User: What chemical problem does this site pose? The target is an Hpt domain-containing protein from Rhodobacterales, and the binder is a nanobody.

Target sequence: MMNEQMIPGIGRIRARFLEMLPDRLNELEDFFAEMQEDSLDMEALDQSQGILHKIAGTAGTLGLQELGDMARTCENNIVGLMKNGTPDLEQVFIDLGRFFAIAEEALEDWPVAQAKYA

Starting nanobody: QVQLVESGGGLVQAGDSLRLSCAASGRVSPTDDTGWFRQALGKEREFVAVINLLSGSTYYTDSVKGRFTISRDNAKNTVYLQMNSLKPEDTAVYYCARGRRDYRRPGFDPENVDYWGQGTQVTVSS

Expert: The site is mostly helical and mixes nonpolar side chains, such as the target's L25, F93, L96 and F100, with acidic ones, such as D23, E29, D30 and E104. A binder has to cover the greasy parts while finding partners for the carboxylates it takes out of water. The structures and outcomes here are model predictions, plausible but unverified by measurement.

Numbering is sequential along each chain, not an antibody scheme. Each mutant is compared with the template, the best design so far, which begins as the starting nanobody.

User: Would you expect P106R, in the binder's CDR3, to destabilise the complex?

Expert: No, predicted stability stays about the same. Proline only grazes the target's A115, and arginine rests against its L107 instead. The new charge finds no salt bridge, so this looks like a swap between minor contacts.

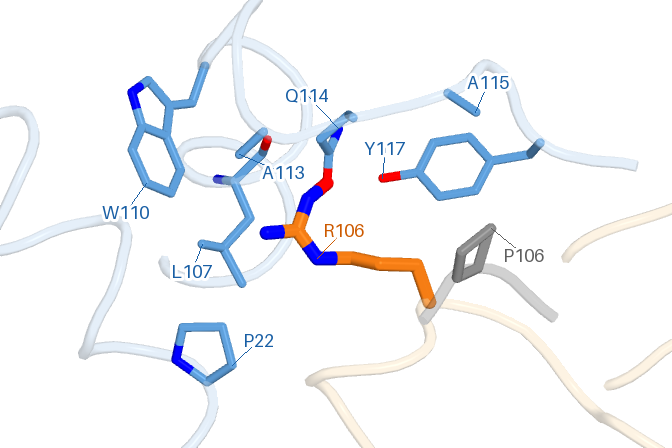
P106R near the target's L107, W110 and A115, with the old side chain gray, the new one orange and target residues blue. Throughout, dashed lines are the polar contacts of just the one model drawn; some don't hold up in repeat predictions, and the text doesn't count them.

User: Would the S55E mutant, in CDR2, be preferred over the template?

Expert: No, the template is predicted to bind far better. Serine lies against the target's G97, F100 and A101 and hydrogen-bonds to its E104. Glutamate loses that bond and the A101 contact, and places a negative charge beside E104. Repulsion probably compounds the loss.

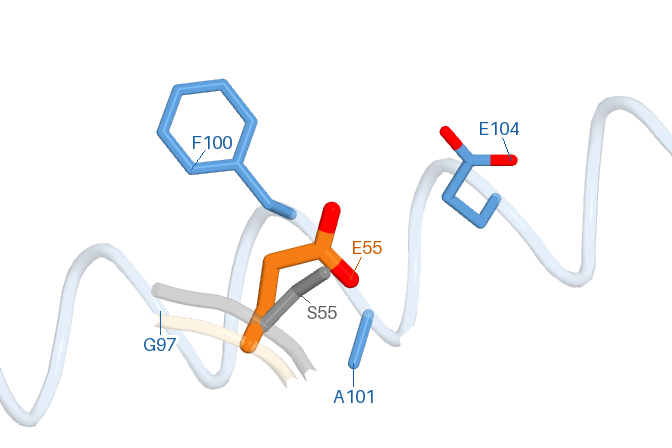
S55E with the target's G97, F100, A101 and E104.

User: If the template acquires R105V in CDR3, which way does binding move?

Expert: Probably nowhere; the prediction stays flat. This arginine has no lasting contact with the target, and valine merely brushes the target's Y117. A charge without a partner seems dispensable here.

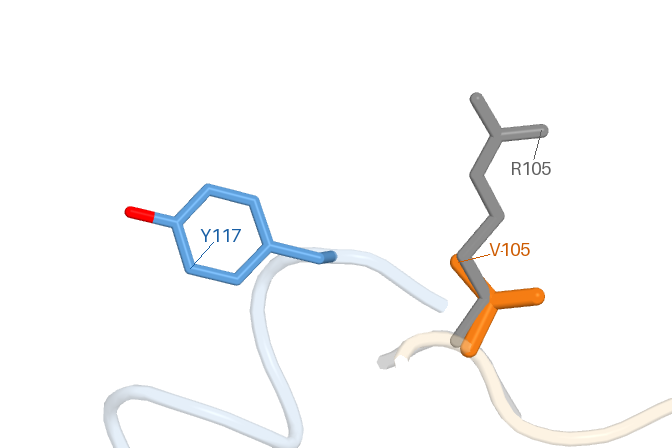
R105V with the target's Y117.

User: What would you expect from S55H?

Expert: Weaker binding, according to the prediction. Histidine still meets the target's G97 and F100, but gives up A101 and the hydrogen bond to E104. The penalty is smaller than with glutamate, which fits losing serine's contacts without adding a repelling charge.

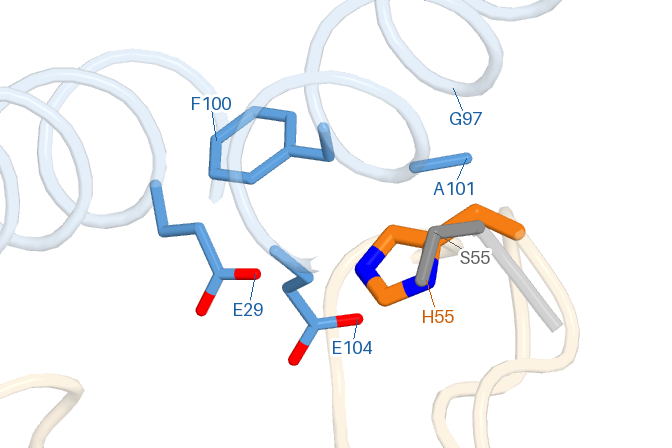
S55H with the target's G97, F100, A101 and E104.

User: Does P30G, in CDR1, weaken or strengthen the binder's grip?

Expert: Neither; the modelled grip is essentially unchanged. Proline sits against the target's F93, whereas glycine makes only glancing contact with its A33. Proline's ring apparently contributes little, either through that contact or by stiffening the loop.

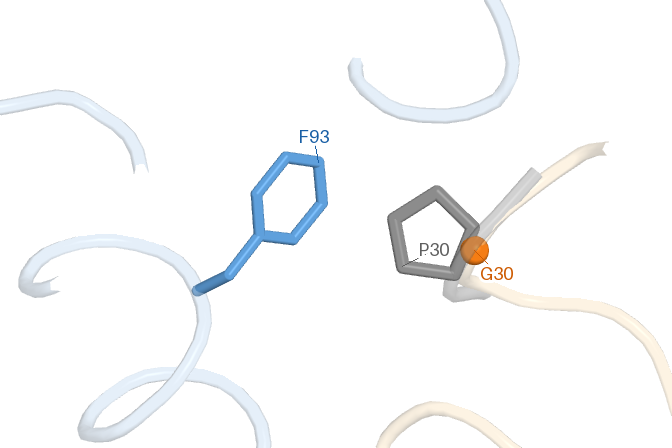
P30G with the target's F93.

User: Does Y103T, in CDR3, reduce affinity?

Expert: Yes, predicted affinity falls sharply. Tyrosine spans the target's P22, L25, E29, F100 and E104, hydrogen-bonding to E29 and, through its backbone, to N26. Threonine keeps P22 and L25 and hydrogen-bonds to N26 and the P22 backbone, but no longer reaches E29, F100 or E104. Those nearby bonds seem a poor substitute for a side chain that crosses the site.

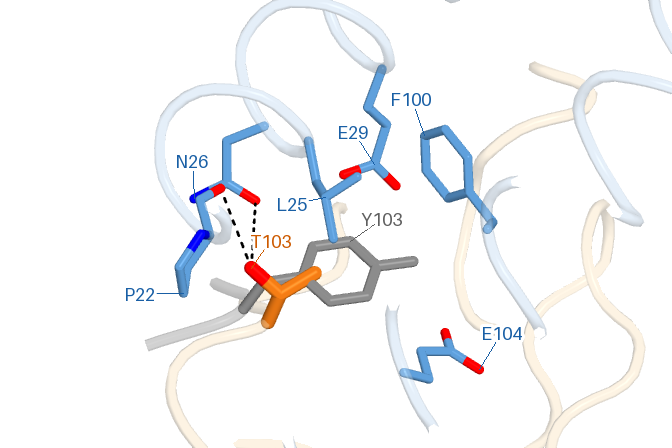
Y103T with the target's P22, L25, N26, E29, F100 and E104.

User: Would you expect D102Y, next door, to destabilise the complex?

Expert: No, computed stability is much the same. Aspartate's hydrogen bond to the target's N26 gives way to light contact with N26 and W110. The pose shifts, and the binder's Y103 loses its bond to the target's E29 while the backbone of its R101 gains one. The gains and losses may cancel.

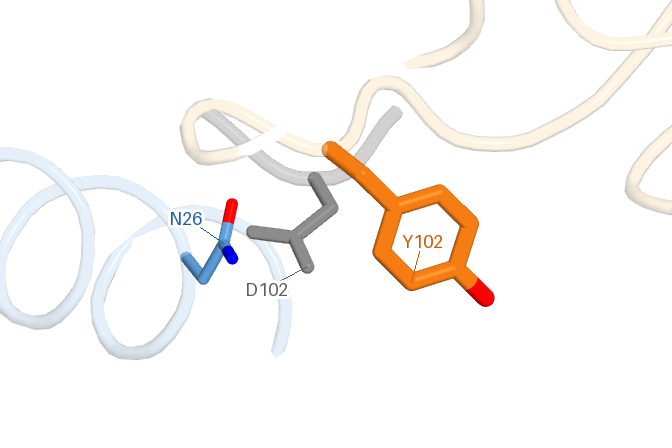
D102Y with the target's N26.

User: Would the R27K mutant, in CDR1, be preferred over the template?

Expert: No, neither is predicted to bind better. Both side chains are long and positive, and both lean on Q36 in a target loop. Nothing in that contact appears to require arginine.

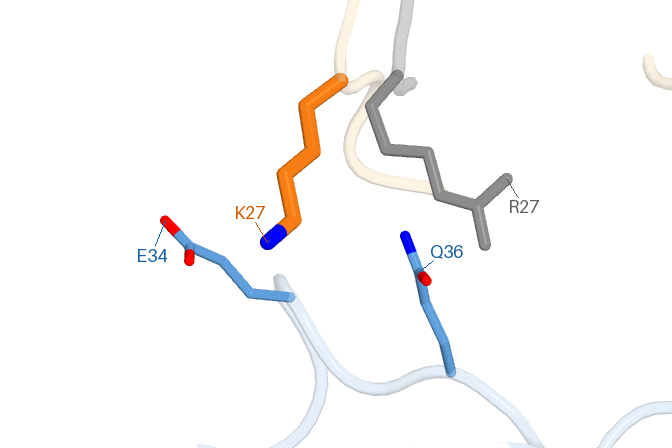
R27K with the target's E34 and Q36.

User: If the template acquires Y103R, which way does binding move?

Expert: Most likely nowhere, going by the model. Like tyrosine, arginine covers the target's P22, L25 and F100 and bonds to N26 through its backbone. It adds salt bridges to E29 and E104, but the binder's R101 loses its own bridge to E104, which may offset the gain. Taken with threonine, this suggests that reach matters more here than an aromatic ring.

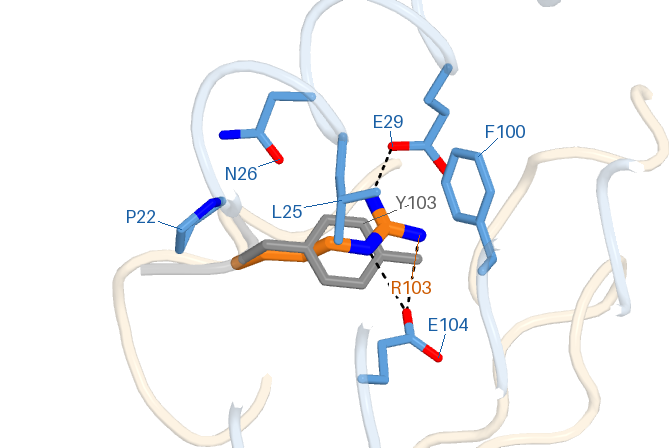
Y103R with the target's P22, L25, N26, E29, F100 and E104.

User: What would you expect from P30R?

Expert: Stronger predicted binding, so this mutant becomes the template. Arginine keeps proline's contact with the target's F93 and adds a salt bridge to its E90. A long hydrocarbon stem with a charged tip suits an aromatic ring beside an acid, and since glycine makes no difference here, the gain probably comes from adding arginine rather than removing proline.

Elsewhere, the binder's V28 backbone now hydrogen-bonds to the target's Q36, and its Y59 to W110. Its L54 also meets the target's F100, though Y103 loses the bond to E29.

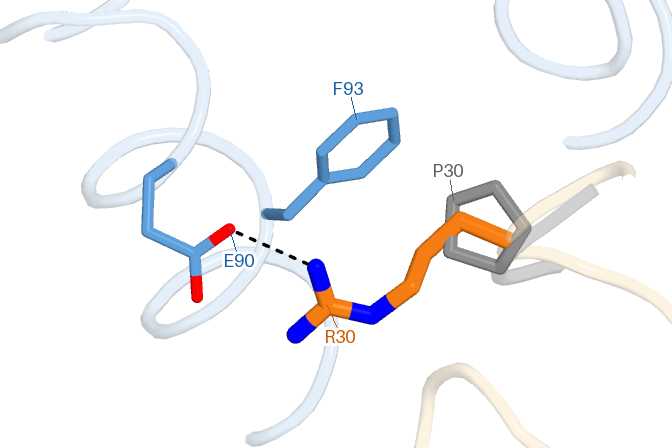
P30R with the target's E90 and F93.

User: With P30R in place, does S55Y weaken or strengthen the grip?

Expert: It weakens the predicted grip. Tyrosine trades serine's A101 contact and E104 hydrogen bond for the target's F93 and L96, while keeping F100. The pose shifts, and in CDR1, V28 lets go of the target's Q36 and S29 of its A33, although T31 picks up A33. Every replacement so far at position 55 is larger and loses the E104 bond, suggesting that a small hydroxyl fits best.

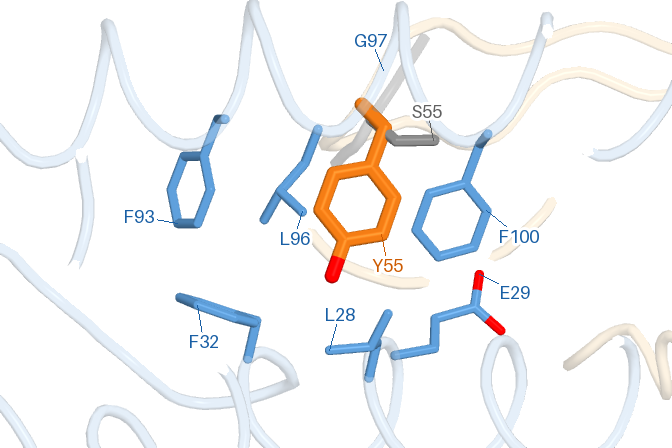
S55Y with the target's F93, L96 and F100, the old binder laid onto the new pose.

User: Does L54T, in CDR2, reduce affinity?

Expert: Yes, it reduces modelled affinity. Leucine nestles among the target's F93, L96, G97 and F100, and threonine retains only F100. The shorter, more polar side chain probably leaves much of this hydrophobic patch uncovered.

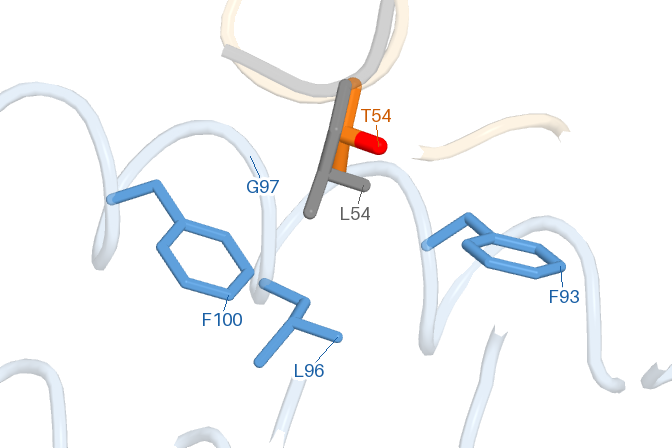
L54T with the target's F93, L96, G97 and F100.

User: Would you expect R101D, in CDR3, to destabilise the complex?

Expert: Yes, the predicted complex is much less stable. In the template, arginine forms a salt bridge with the target's E104, lies along W110 and hydrogen-bonds to E29 through its backbone. The mutant cannot be placed reliably, so its contacts are unknown. Repulsion from those glutamates is a reasonable inference.

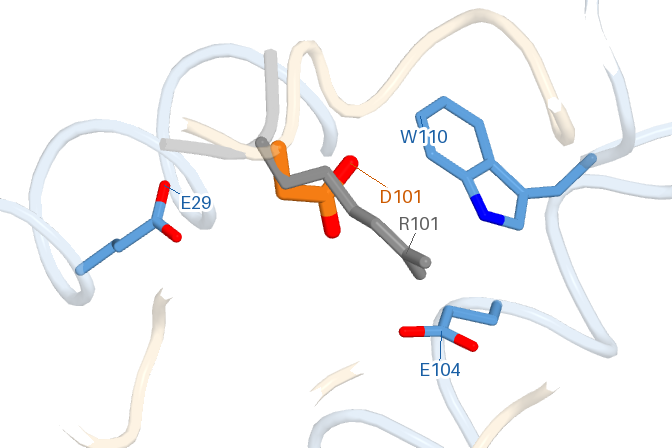
R101D laid onto the template's pose, with the target's E29, E104 and W110.

User: Would the R101S mutant be preferred over the template?

Expert: No, the template is expected to bind better. Serine keeps the backbone bond to the target's E29 and adds a side-chain bond to it, but loses E104 and W110. The binder's Y59 also parts from W110, and CDR1 loses some contact. Positive, neutral and negative side chains fall in that order here, which points to charge, though arginine's length may help too.

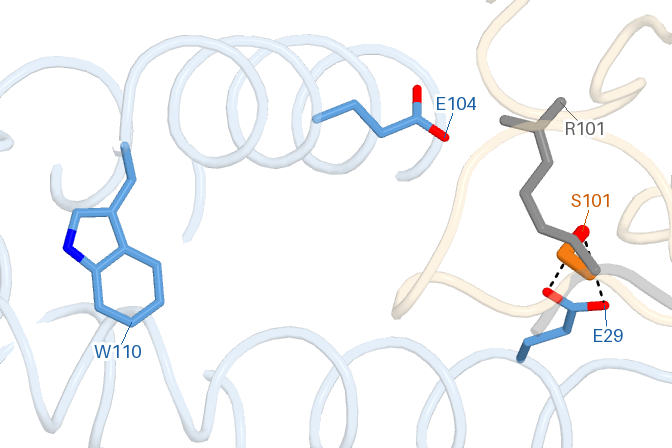
R101S with the target's E29, E104 and W110.

User: If the template acquires L54I, which way does binding move?

Expert: Downward, in the prediction. Isoleucine touches the same target residues as leucine, F93, L96, G97 and F100, and the binder's Y103 even regains its bond to E29. The contacts do not explain the loss. Branching nearer the backbone may simply fit less well.

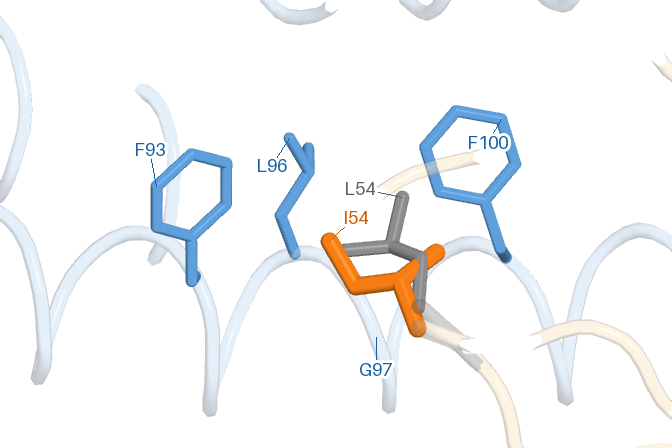
L54I with the target's F93, L96, G97 and F100.

User: What would you expect from P106A?

Expert: Roughly unchanged binding is predicted. In this template proline rests on the target's W110 and P111, while alanine meets its K116. The binder's R27 gains a salt bridge to E34 and its F47 a contact with Y117, but Y59 loses the bond to W110. As with arginine at 106, contacts rearrange with no clear net effect.

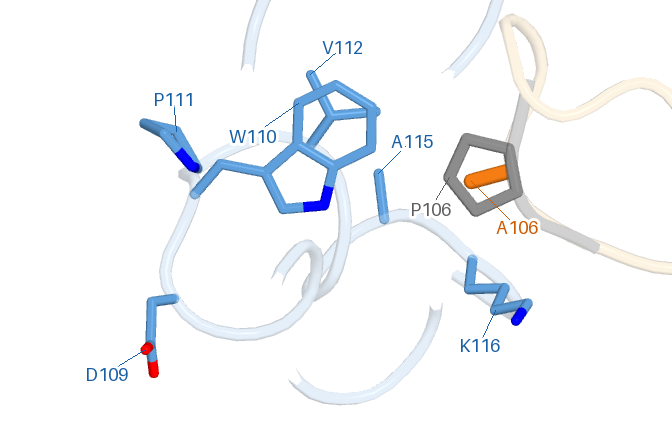
P106A with the target's W110, P111 and K116.

User: Does L54F weaken or strengthen the grip?

Expert: It weakens it in the model. Phenylalanine keeps all of leucine's partners and also reaches the target's E29. However, the pose shifts, separating the binder's V28 from the target's Q36 and its Y59 from W110. The ring may be too bulky. With threonine and isoleucine also falling short, shape seems to matter alongside hydrophobicity.

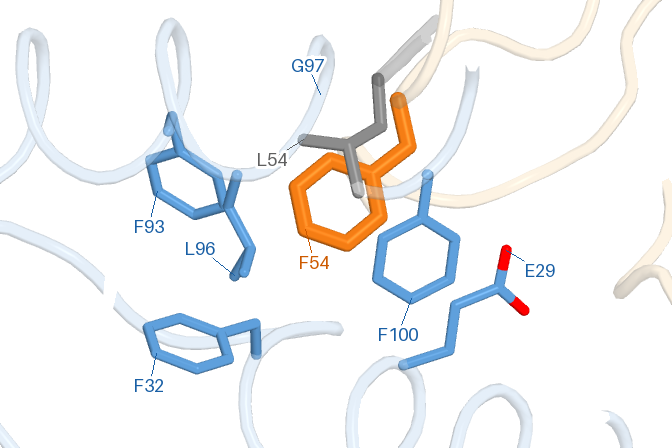
L54F with the target's E29, F93, L96, G97 and F100.

User: Does D109S, in the binder's CDR3, reduce affinity?

Expert: No, it raises predicted affinity, and this mutant becomes the template. Neither aspartate nor serine holds a lasting contact with the target. The binder's framework residue F47 gains contact with the target's Y117 and its Y59 loses the W110 bond, but both also happen with P106A without benefit, so the contacts leave the gain unexplained. Removing a negative charge near an acidic target may help, or the loop may settle differently.

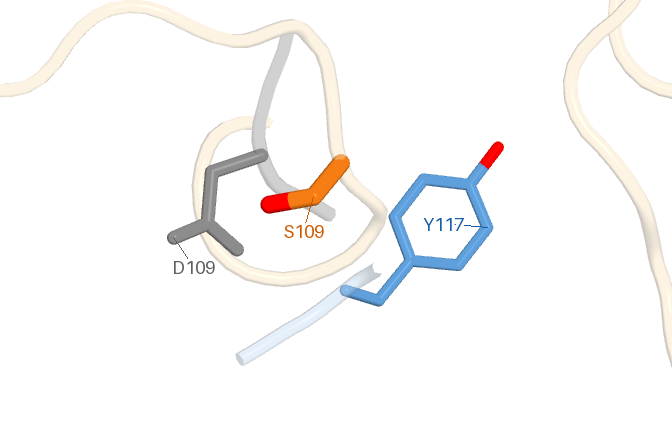
D109S with the target's Y117.

User: Which design comes out best overall?

Expert: The P30R/D109S mutant. It is predicted to bind far better than the starting nanobody, and its interface is modelled with confidence.

Final nanobody: QVQLVESGGGLVQAGDSLRLSCAASGRVSRTDDTGWFRQALGKEREFVAVINLLSGSTYYTDSVKGRFTISRDNAKNTVYLQMNSLKPEDTAVYYCARGRRDYRRPGFSPENVDYWGQGTQVTVSS

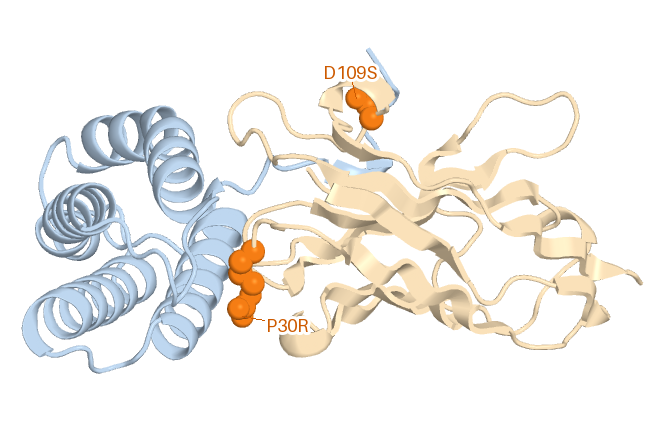
The final complex, with the target pale blue, the binder pale orange and the P30R/D109S side chains as orange spheres.

User: So what does this target want from a binder?

Expert: The predictions favor a close hydrophobic fit bordered by partners for the target's acids. At binder position 54, leucine suits the patch formed by the target's F93, L96, G97 and F100. Position 55 favors a small serine that bonds to E104. Position 103 needs the reach of tyrosine or arginine to span the target's P22, L25 and F100.

Arginine is favored at binder position 101, pairing with the target's E104, and at 30, pairing with E90 while lying against F93. The binder's R100 and R104 also bridge to the target's D30 and D23, though no mutant tests them. Serine is preferred to aspartate at binder position 109, for uncertain reasons, while 27, 102, 105 and 106 tolerate the changes tried.

The predictions argue against acids at 55 or 101, losing the arginine at 101, bulk at 55, a short side chain at 103, and threonine, isoleucine or phenylalanine at 54. Added positive charge is no general remedy: it appears to pay when it reaches an acid that lacks a partner and leaves the existing contacts largely intact.